Minibinder design against Thermotogae guanylate kinase

The target is guanylate kinase from Thermotogae, an enzyme that phosphorylates GMP to GDP. The sequence used may cover only one domain of the protein.

Target sequence: MTGSLFVVSGPSGTGKTTILRRVLASRKDLVFSVSYTTRVKRPGEEEGKDYFFVSEEQFEARIRNGEFIEWARVHDNLYGTSREYVDSRLDDGINVVLDIDVQGALNVQKERPRAVYIFIAPPSYEELKNRLETRGTENTEQLKIRLRNARWELSKIYMFQYVVVNCCLDRSVEQLDAIVTSEQLRVEKMKDILHRAGLDFSEVRHDDN

The starting binder is a 79-residue, three-helix miniprotein: NEVFRLISLGLKIIDEYPADGDFSDDDRRGVIKGLRRIIGELRDLLENDPSLSEDDREIARLMIKEAQKFIKRVEKRLQ

Predicted starting complex, target first:
Amino acid sequence: MTGSLFVVSGPSGTGKTTILRRVLASRKDLVFSVSYTTRVKRPGEEEGKDYFFVSEEQFEARIRNGEFIEWARVHDNLYGTSREYVDSRLDDGINVVLDIDVQGALNVQKERPRAVYIFIAPPSYEELKNRLETRGTENTEQLKIRLRNARWELSKIYMFQYVVVNCCLDRSVEQLDAIVTSEQLRVEKMKDILHRAGLDFSEVRHDDN
Amino acid sequence: NEVFRLISLGLKIIDEYPADGDFSDDDRRGVIKGLRRIIGELRDLLENDPSLSEDDREIARLMIKEAQKFIKRVEKRLQ
């Protein structure tokens, strides 16, 4: 049984990272996608766990060779999701999760339409607005920008397959965990299990031609 | 949408590097460079993309103004 690629996105301030960390802590069959970066490794970071740290020349060679599912420049540094990292884990039956912004998720969708797309939403627009106001955004104009960006992100919910409305952390963790389990139970993922159990009769039927 | 890609990127820089934070001068120069790139790209869209709605144009102009103000705050810390 091959693993699935899960792409988790949503506005900043929805608790997405916290939900993901708790689900990853409770499952052995789900791993975070470790990105390549050109950023200099910081004290306490570990090669192959936090990032794969590479030179700009190495990163650009990987771009030219088509080695990234998705990559972007974040101010002076490049970040990329390795195709080989993801596909090797999927082939071993390990699920992989990408934690990326909404635009990144839409870009991945063009290349990986069969991945599982999950949007983490705030309980309401008003709750998101209150969190942004309370976060100490000091400037009315900056708050306006953040709210417009959040509205654009929320307008993309229906391009995703699942939404988790984060009203309660424990419940949201339960819901995300259930999505991962449910995707493992799709009939096309179960073929090897059904065959080993002697339950795969699809190959012994006769055409009635 | 290209405007919101640039806005999201600019907001990420501002959130990761508060102007009054304790960062190296190299980090501060990187912030300034990154925000100047975003300003340039937003200006290019405003000038050259006729498909932008007036609402998108307004928010792009606002982002440019806020990024410029943020750059000035970061530049003060280089002295």

The site has two main parts. One is a largely helical stretch of the target from N139 to W152, and the other is a strand-and-loop segment from R73 to N77. Target D101 and Q103 also border it. Binder helices 1 and 3 lie against the helical stretch, while helices 1 and 2 approach the strand-and-loop segment.

All structures are computed, and every effect on binding is a judgment from modelled interfaces rather than a measurement. Each candidate is made from the running best and compared with it, beginning with the starting binder.

1. D56->P and K69->Y both alter helix 3, where D56 forms a salt bridge with target R148 and K69 grazes target N139. Computationally, the double mutant binds less well than the running best. P56 has no stable partner, and Y69 remains peripheral. Although binder D55 takes up a bridge to R148, some packing on target R148 and E141 disappears. Losing the acid at 56 may contribute, but the mutations are not separated, and neither is kept.

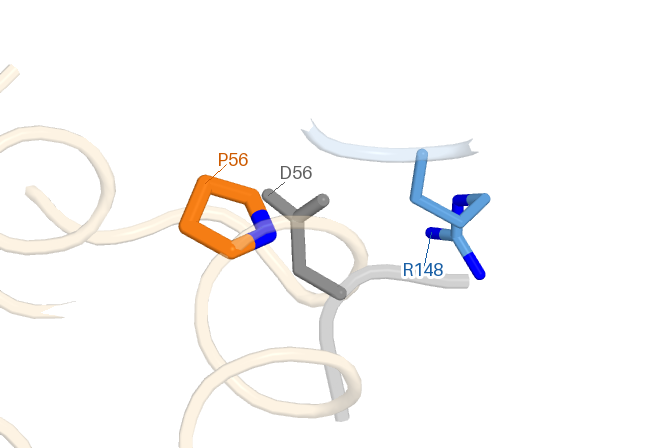
D56->P beside target R148, with the old side chain in gray, the new one in orange and target residues in blue. These views use one predicted model apiece and draw its polar contacts as dashes; the text follows the consensus of the predictions, so the two can differ.

2. K12->R changes a helix 1 residue that rests on target V74. E66->Q changes a helix 3 residue that hydrogen-bonds to target N139 and lies against E141 and I145. Once both are introduced, predicted binding is neither tighter nor weaker. Q66 adds a hydrogen bond to target E141 and binder K65 pairs with that acid, while R12 nearly leaves V74. The effects may cancel, and the starting binder stays.

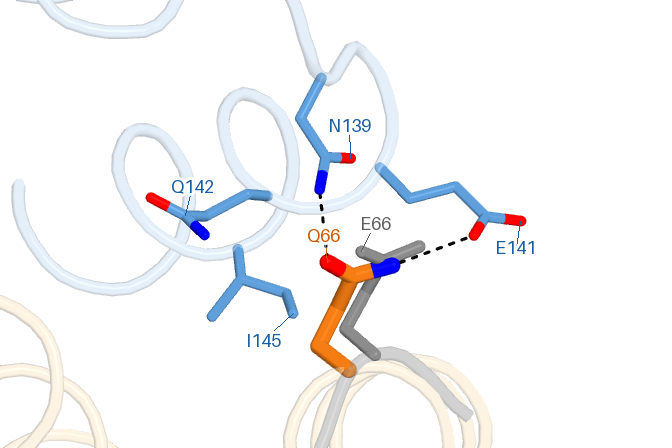
E66->Q with target N139, E141, Q142 and I145.

3. F4->Y and D15->G are in helix 1. F4 sits against target R148, N149 and W152, and D15 pairs with target R146. Modelled engagement of the target wanes. Y4 loses R148, which gains a bridge to binder E58, and G15 has no side chain to offer R146. Glycine also tends to loosen helices. Either mutation could be responsible, and both are dropped.

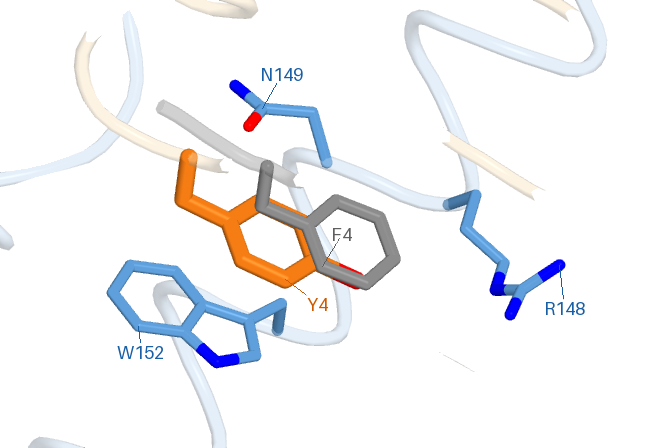
F4->Y with target R148, N149 and W152.

4. K33->R replaces a helix 2 lysine that only brushes target D76. In terms of predicted binding, it is an improvement over the running best. R33 forms a salt bridge with D76, and binder R37 gains a hydrogen bond to the backbone of target H75. Arginine's longer reach and broad charged tip probably catch an acid that lysine mostly misses. R33 is carried forward.

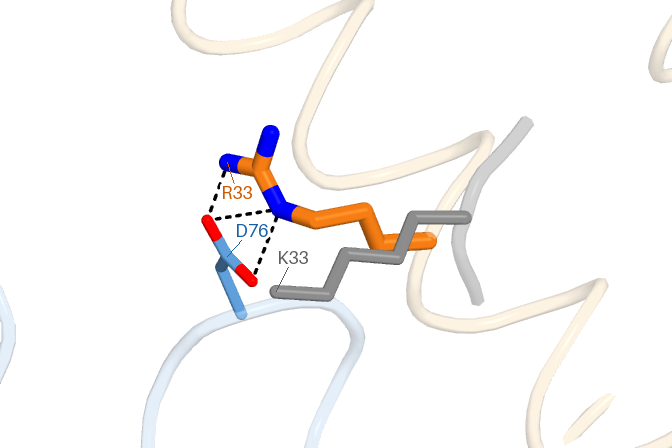
K33->R beside target D76.

5. L11->E puts an acid where helix 1 leans on target I145, R146 and N149, and R33->Y replaces the partner of target D76. Here the pair sharply lowers predicted binding. The binder cannot be placed reliably, so its new contacts are unknown. Burying a charge and removing a salt bridge are both plausible costs. Neither mutation is retained.

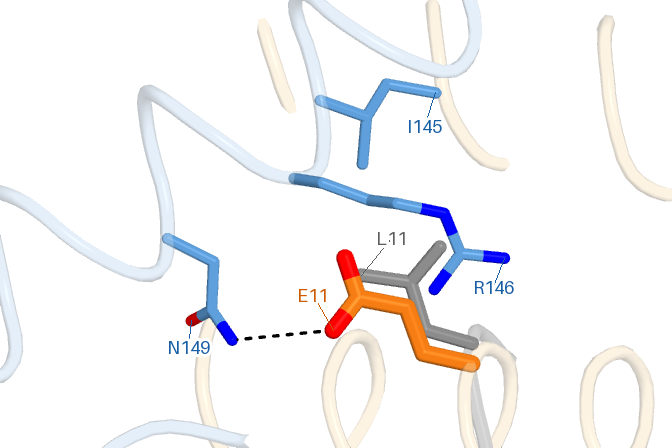
L11->E with target I145, R146 and N149.

6. R33->Q neutralizes the residue paired with target D76. E66->S shortens the side chain that reaches target N139, E141, Q142 and I145. For binding to the target, the combination is predicted to be highly detrimental, and it yields no trustworthy bound structure. It may loosen both parts of the site at once, though the share of each mutation is unknown. The running best stands.

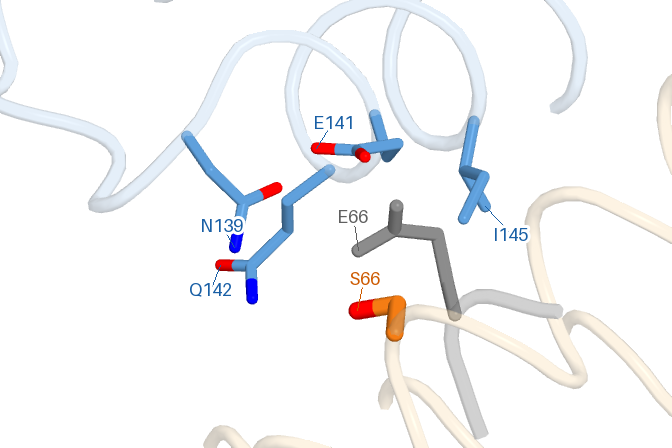
E66->S with target N139, E141, Q142 and I145.

7. F4->K replaces the ring lying on target R148, N149 and W152, while G34->P alters a helix 2 residue at the fringe of target H75. Computationally, this candidate compares very unfavorably with the running best, and its position on the target is uncertain. Lysine would bring a positive charge near R148, and proline could distort helix 2. Both are discarded.

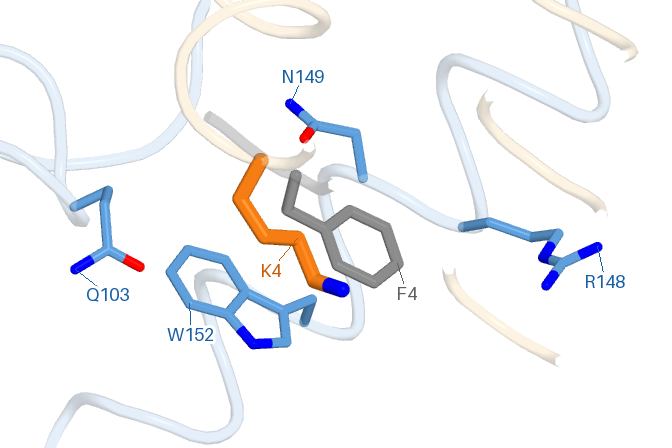
F4->K with target Q103, R148, N149 and W152.

8. I7->N makes a nonpolar helix 1 residue polar where it touches target N149. With this mutation, the design becomes a weaker predicted binder. N7 contacts target I145 instead, binder L11 comes away from N149, and binder R5 loses target Q103. Isoleucine probably helps seat helix 1 through its shape and hydrophobic surface, even against a polar partner. I7 stays.

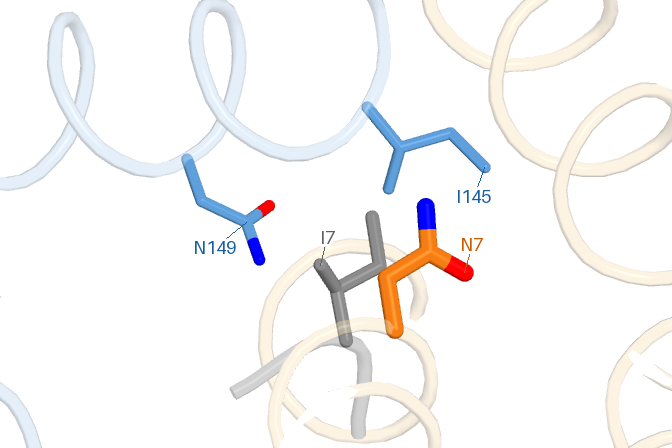
I7->N with target I145 and N149.

9. N1->D changes the binder's first residue, which in the running best makes a backbone-mediated hydrogen bond with target Q103. Predicted engagement of the target intensifies. D1 merely skims target W152 in this model, so direct contacts do not explain the gain. An acid may suit the nearby positive charges on the target, or stabilize the start of helix 1. D1 is carried forward.

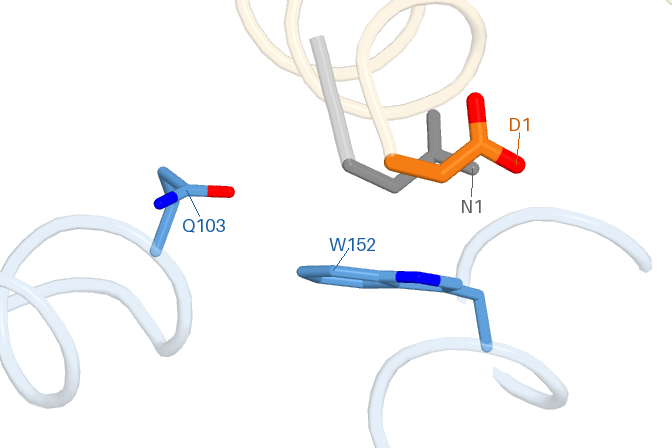
N1->D with target Q103 and W152.

10. V31->T alters a helix 2 residue just within reach of target H75. E66->Q alters the acid that bonds to target N139, rests on I145 and sits near the like charge of E141. In modelled binding, the pair is a step forward. T31 hydrogen-bonds to both the side chain and backbone of H75. Binder D27 also gains a backbone-mediated bond there, while binder Y17 loses its hydrogen bond. Q66 bonds to both N139 and E141, presumably replacing repulsion with attraction. Neither mutation is isolated, and both are carried forward.

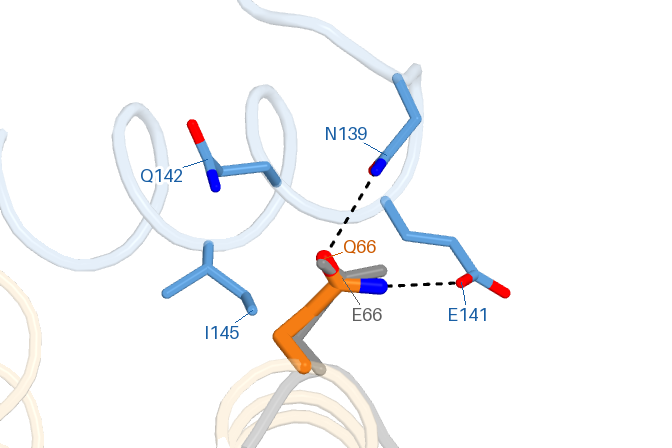
E66->Q with target N139, E141, Q142 and I145.

11. D56->E lengthens the acid paired with target R148. Q66->R replaces the amide that bonds to target N139 and E141. Here predicted binding falls steeply. E56 makes no lasting contact, although binder D55 picks up R148. R66 lies on target Q142 and I145 without either hydrogen bond, and several distant contacts with target H75 vanish. Side-chain geometry seems to matter beyond charge at one or both positions. Both mutations are rejected.

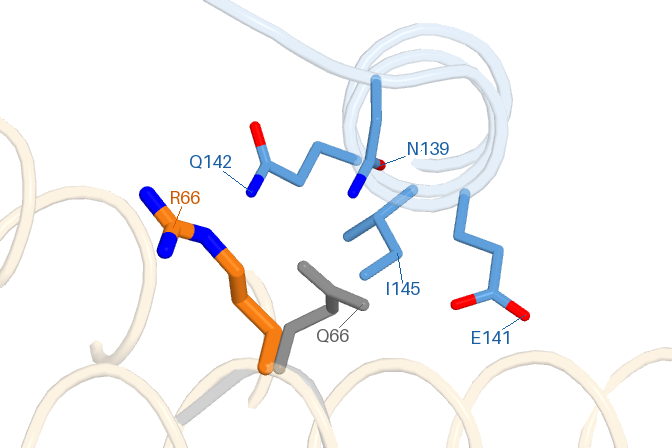
Q66->R with target N139, E141, Q142 and I145.

12. F4->M substitutes a flexible chain for the ring against target R148, N149 and W152. The computed effect on binding is detrimental. M4 touches the same residues, and binder K12 gains a bridge to target D101, but binder D1, I7 and Y17 lose packing on target W152, N149 and H75, respectively. The rigid ring may hold helix 1 in better register in this design. F4 remains.

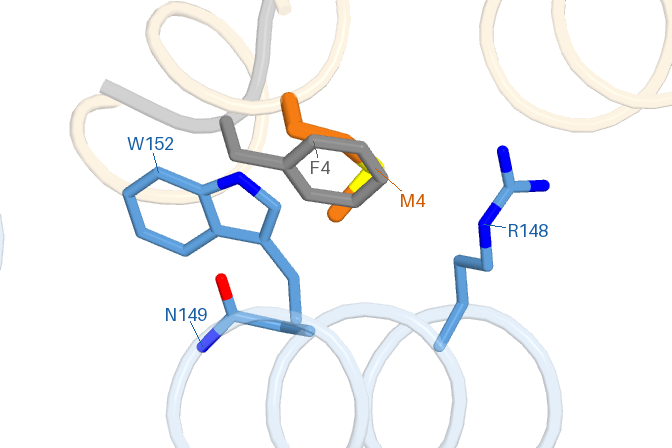
F4->M with target R148, N149 and W152.

13. K12->R comes alone, at the helix 1 position resting on target V74. Computationally, the candidate binds less well than the running best. R12 still meets V74, but binder Y17, D27 and T31 lose contacts with neighboring target H75. The bulkier tip may disturb that loop in this particular design. K12 is retained.

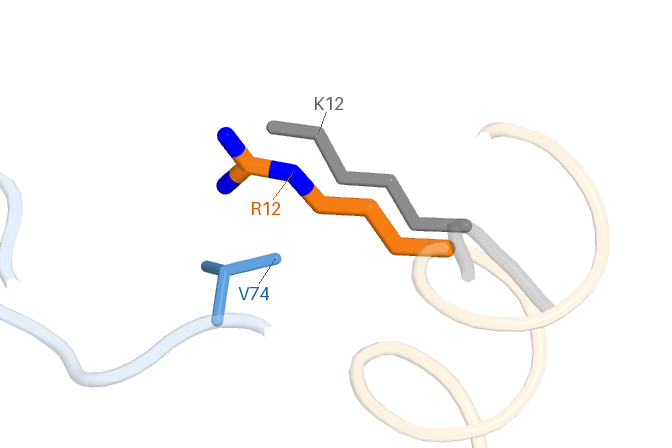
K12->R beside target V74.

14. D1->Y replaces the terminal acid, which in this comparison packs against and hydrogen-bonds to target W152 and pairs with target K156. Once tyrosine is introduced, the binder is predicted to be weaker. Y1 finds no consistent partner. Losing the attraction to K156 is a likely cause, consistent with aspartate also outdoing neutral asparagine. D1 stays.

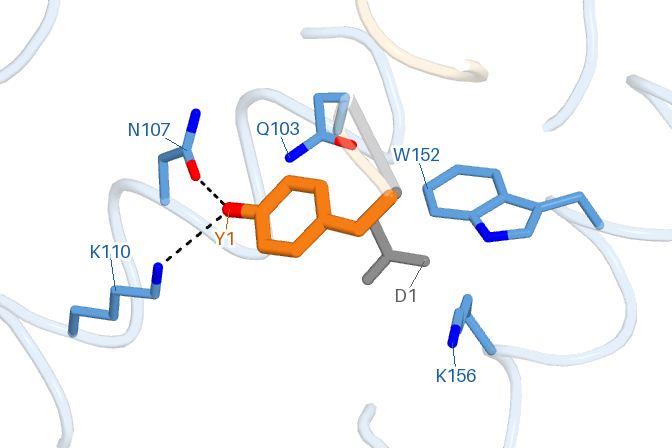
D1->Y with target Q103, W152 and K156.

15. I14->W enlarges a helix 1 residue that scarcely reaches target R146. D55->E lengthens a helix 3 acid with no regular partner. Modelled engagement of the target strengthens. W14 covers target Q142 and I145, E55 bridges target R148 and R151, and binder K12 pairs with target D101. These gains apparently outweigh the contacts lost by binder S8, L11 and K65. Extra reach plausibly helps at either mutated position, and the two are carried forward together.

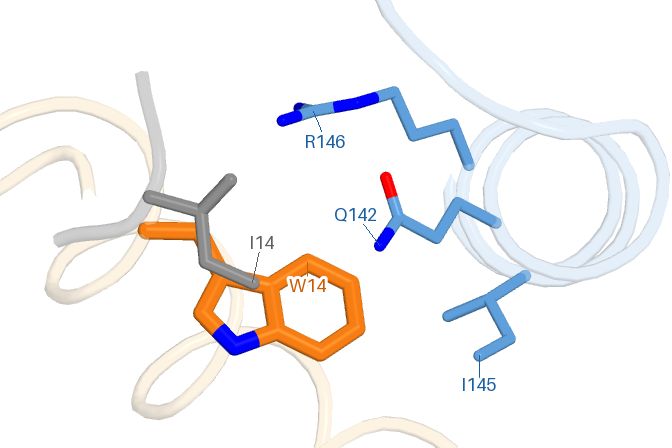
I14->W with target Q142, I145 and R146.

16. K12->R replaces a lysine that now both touches target V74 and pairs with D101. D27->E lengthens a helix 2 residue with a backbone-mediated bond to target H75. In predicted binding, this is neither a gain nor a loss. R12 keeps V74 but gives up D101, while E27 preserves the H75 bond and adds a bridge to target R42. Binder S8 and L11 regain target N149 and I145. The exchanges may balance, and the running best is unchanged.

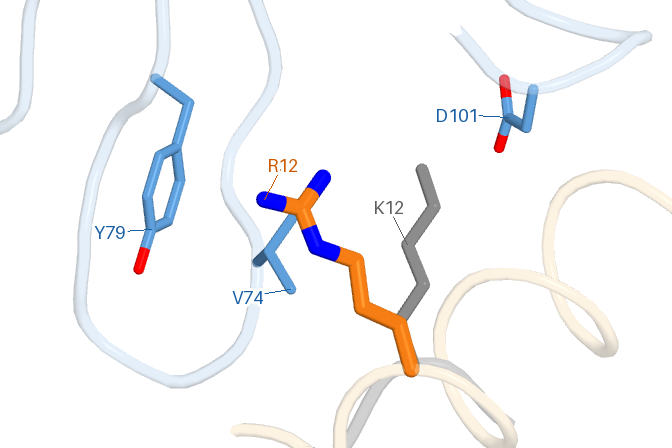
K12->R with target V74, Y79 and D101.

17. K12->R is applied by itself to the same lysine, partner of target V74 and D101. Here it keeps predicted binding steady. D101 is again lost while binder S8 and L11 recover their contacts, possibly in compensation. Comparison with candidate 16 suggests that D27->E adds little, and comparison with candidate 13 suggests that arginine's cost depends on the surrounding design. K12 stays.

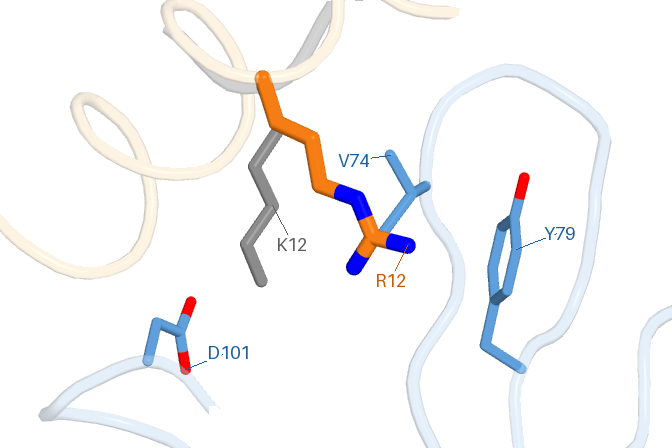
K12->R on its own with target V74, Y79 and D101.

18. D1->E lengthens the terminal acid, here only lightly touching target W152. F4->M replaces the ring on target R148, N149 and W152. For binding to the target, the pair is predicted to be neutral. E1 bonds to W152 and bridges target K156. M4 keeps the ring's partners, but binder I7 again loses N149. E1 may offset a cost from methionine, although the background also differs from candidate 12. Neither is adopted.

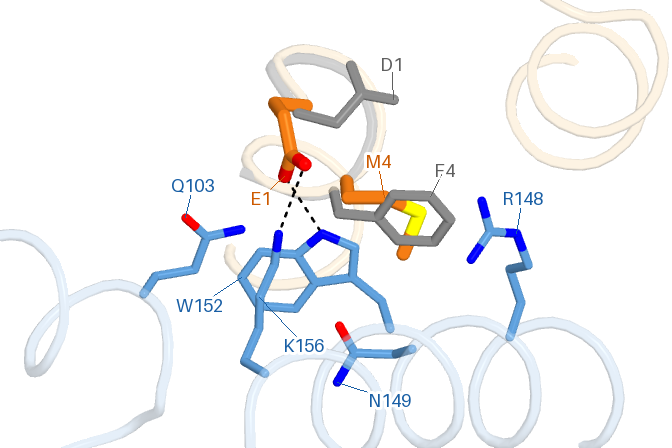
F4->M and D1->E with target Q103, R148, N149, W152 and K156.

The best design overall is candidate 15, carrying N1->D, I14->W, V31->T, K33->R, D55->E and E66->Q. Its interface is modelled with confidence, and its predicted binding is far better than that of the starting binder.

Final sequence: DEVFRLISLGLKIWDEYPADGDFSDDDRRGTIRGLRRIIGELRDLLENDPSLSEEDREIARLMIKQAQKFIKRVEKRLQ

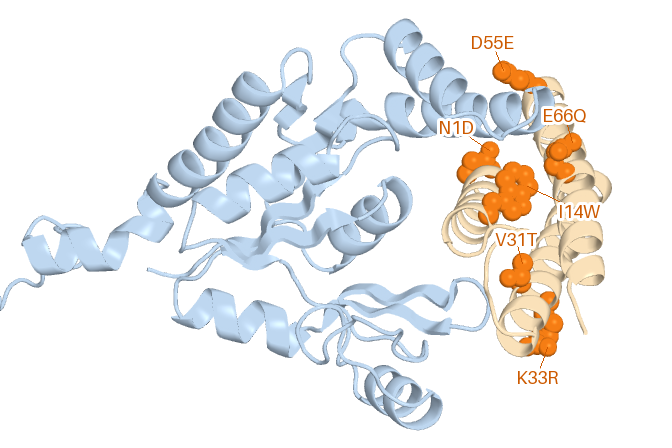
The whole final complex, with the target in pale blue, the binder in pale orange and side chains that differ from the start as orange spheres.

On this target, the predictions favor nonpolar cover over I145, N149 and W152 and the neighboring arginine stems, supplied by binder F4, I7, L11, W14, I59, L62 and M63. Around that core they favor matched charges: binder D15 for target R146, binder E55 and D56 for R148 and R151, binder R33 for D76, and an acid at binder position 1 near K156. Binder K12 suits target V74 and D101, with arginine offering no advantage. Neutral hydrogen-bonding groups appear to fit the remaining patches, with binder T31 at target H75 and binder Q66 at N139 and E141. Support for W14, T31, E55 and Q66 comes only from paired mutations.

The predictions argue against asparagine at binder position 7, tyrosine at 1 and giving up the phenylalanine at 4. On evidence from double mutants, they also discourage charges in the nonpolar patch, proline or glycine substitutions in the helices, replacing R33 or D56, and serine or arginine at 66.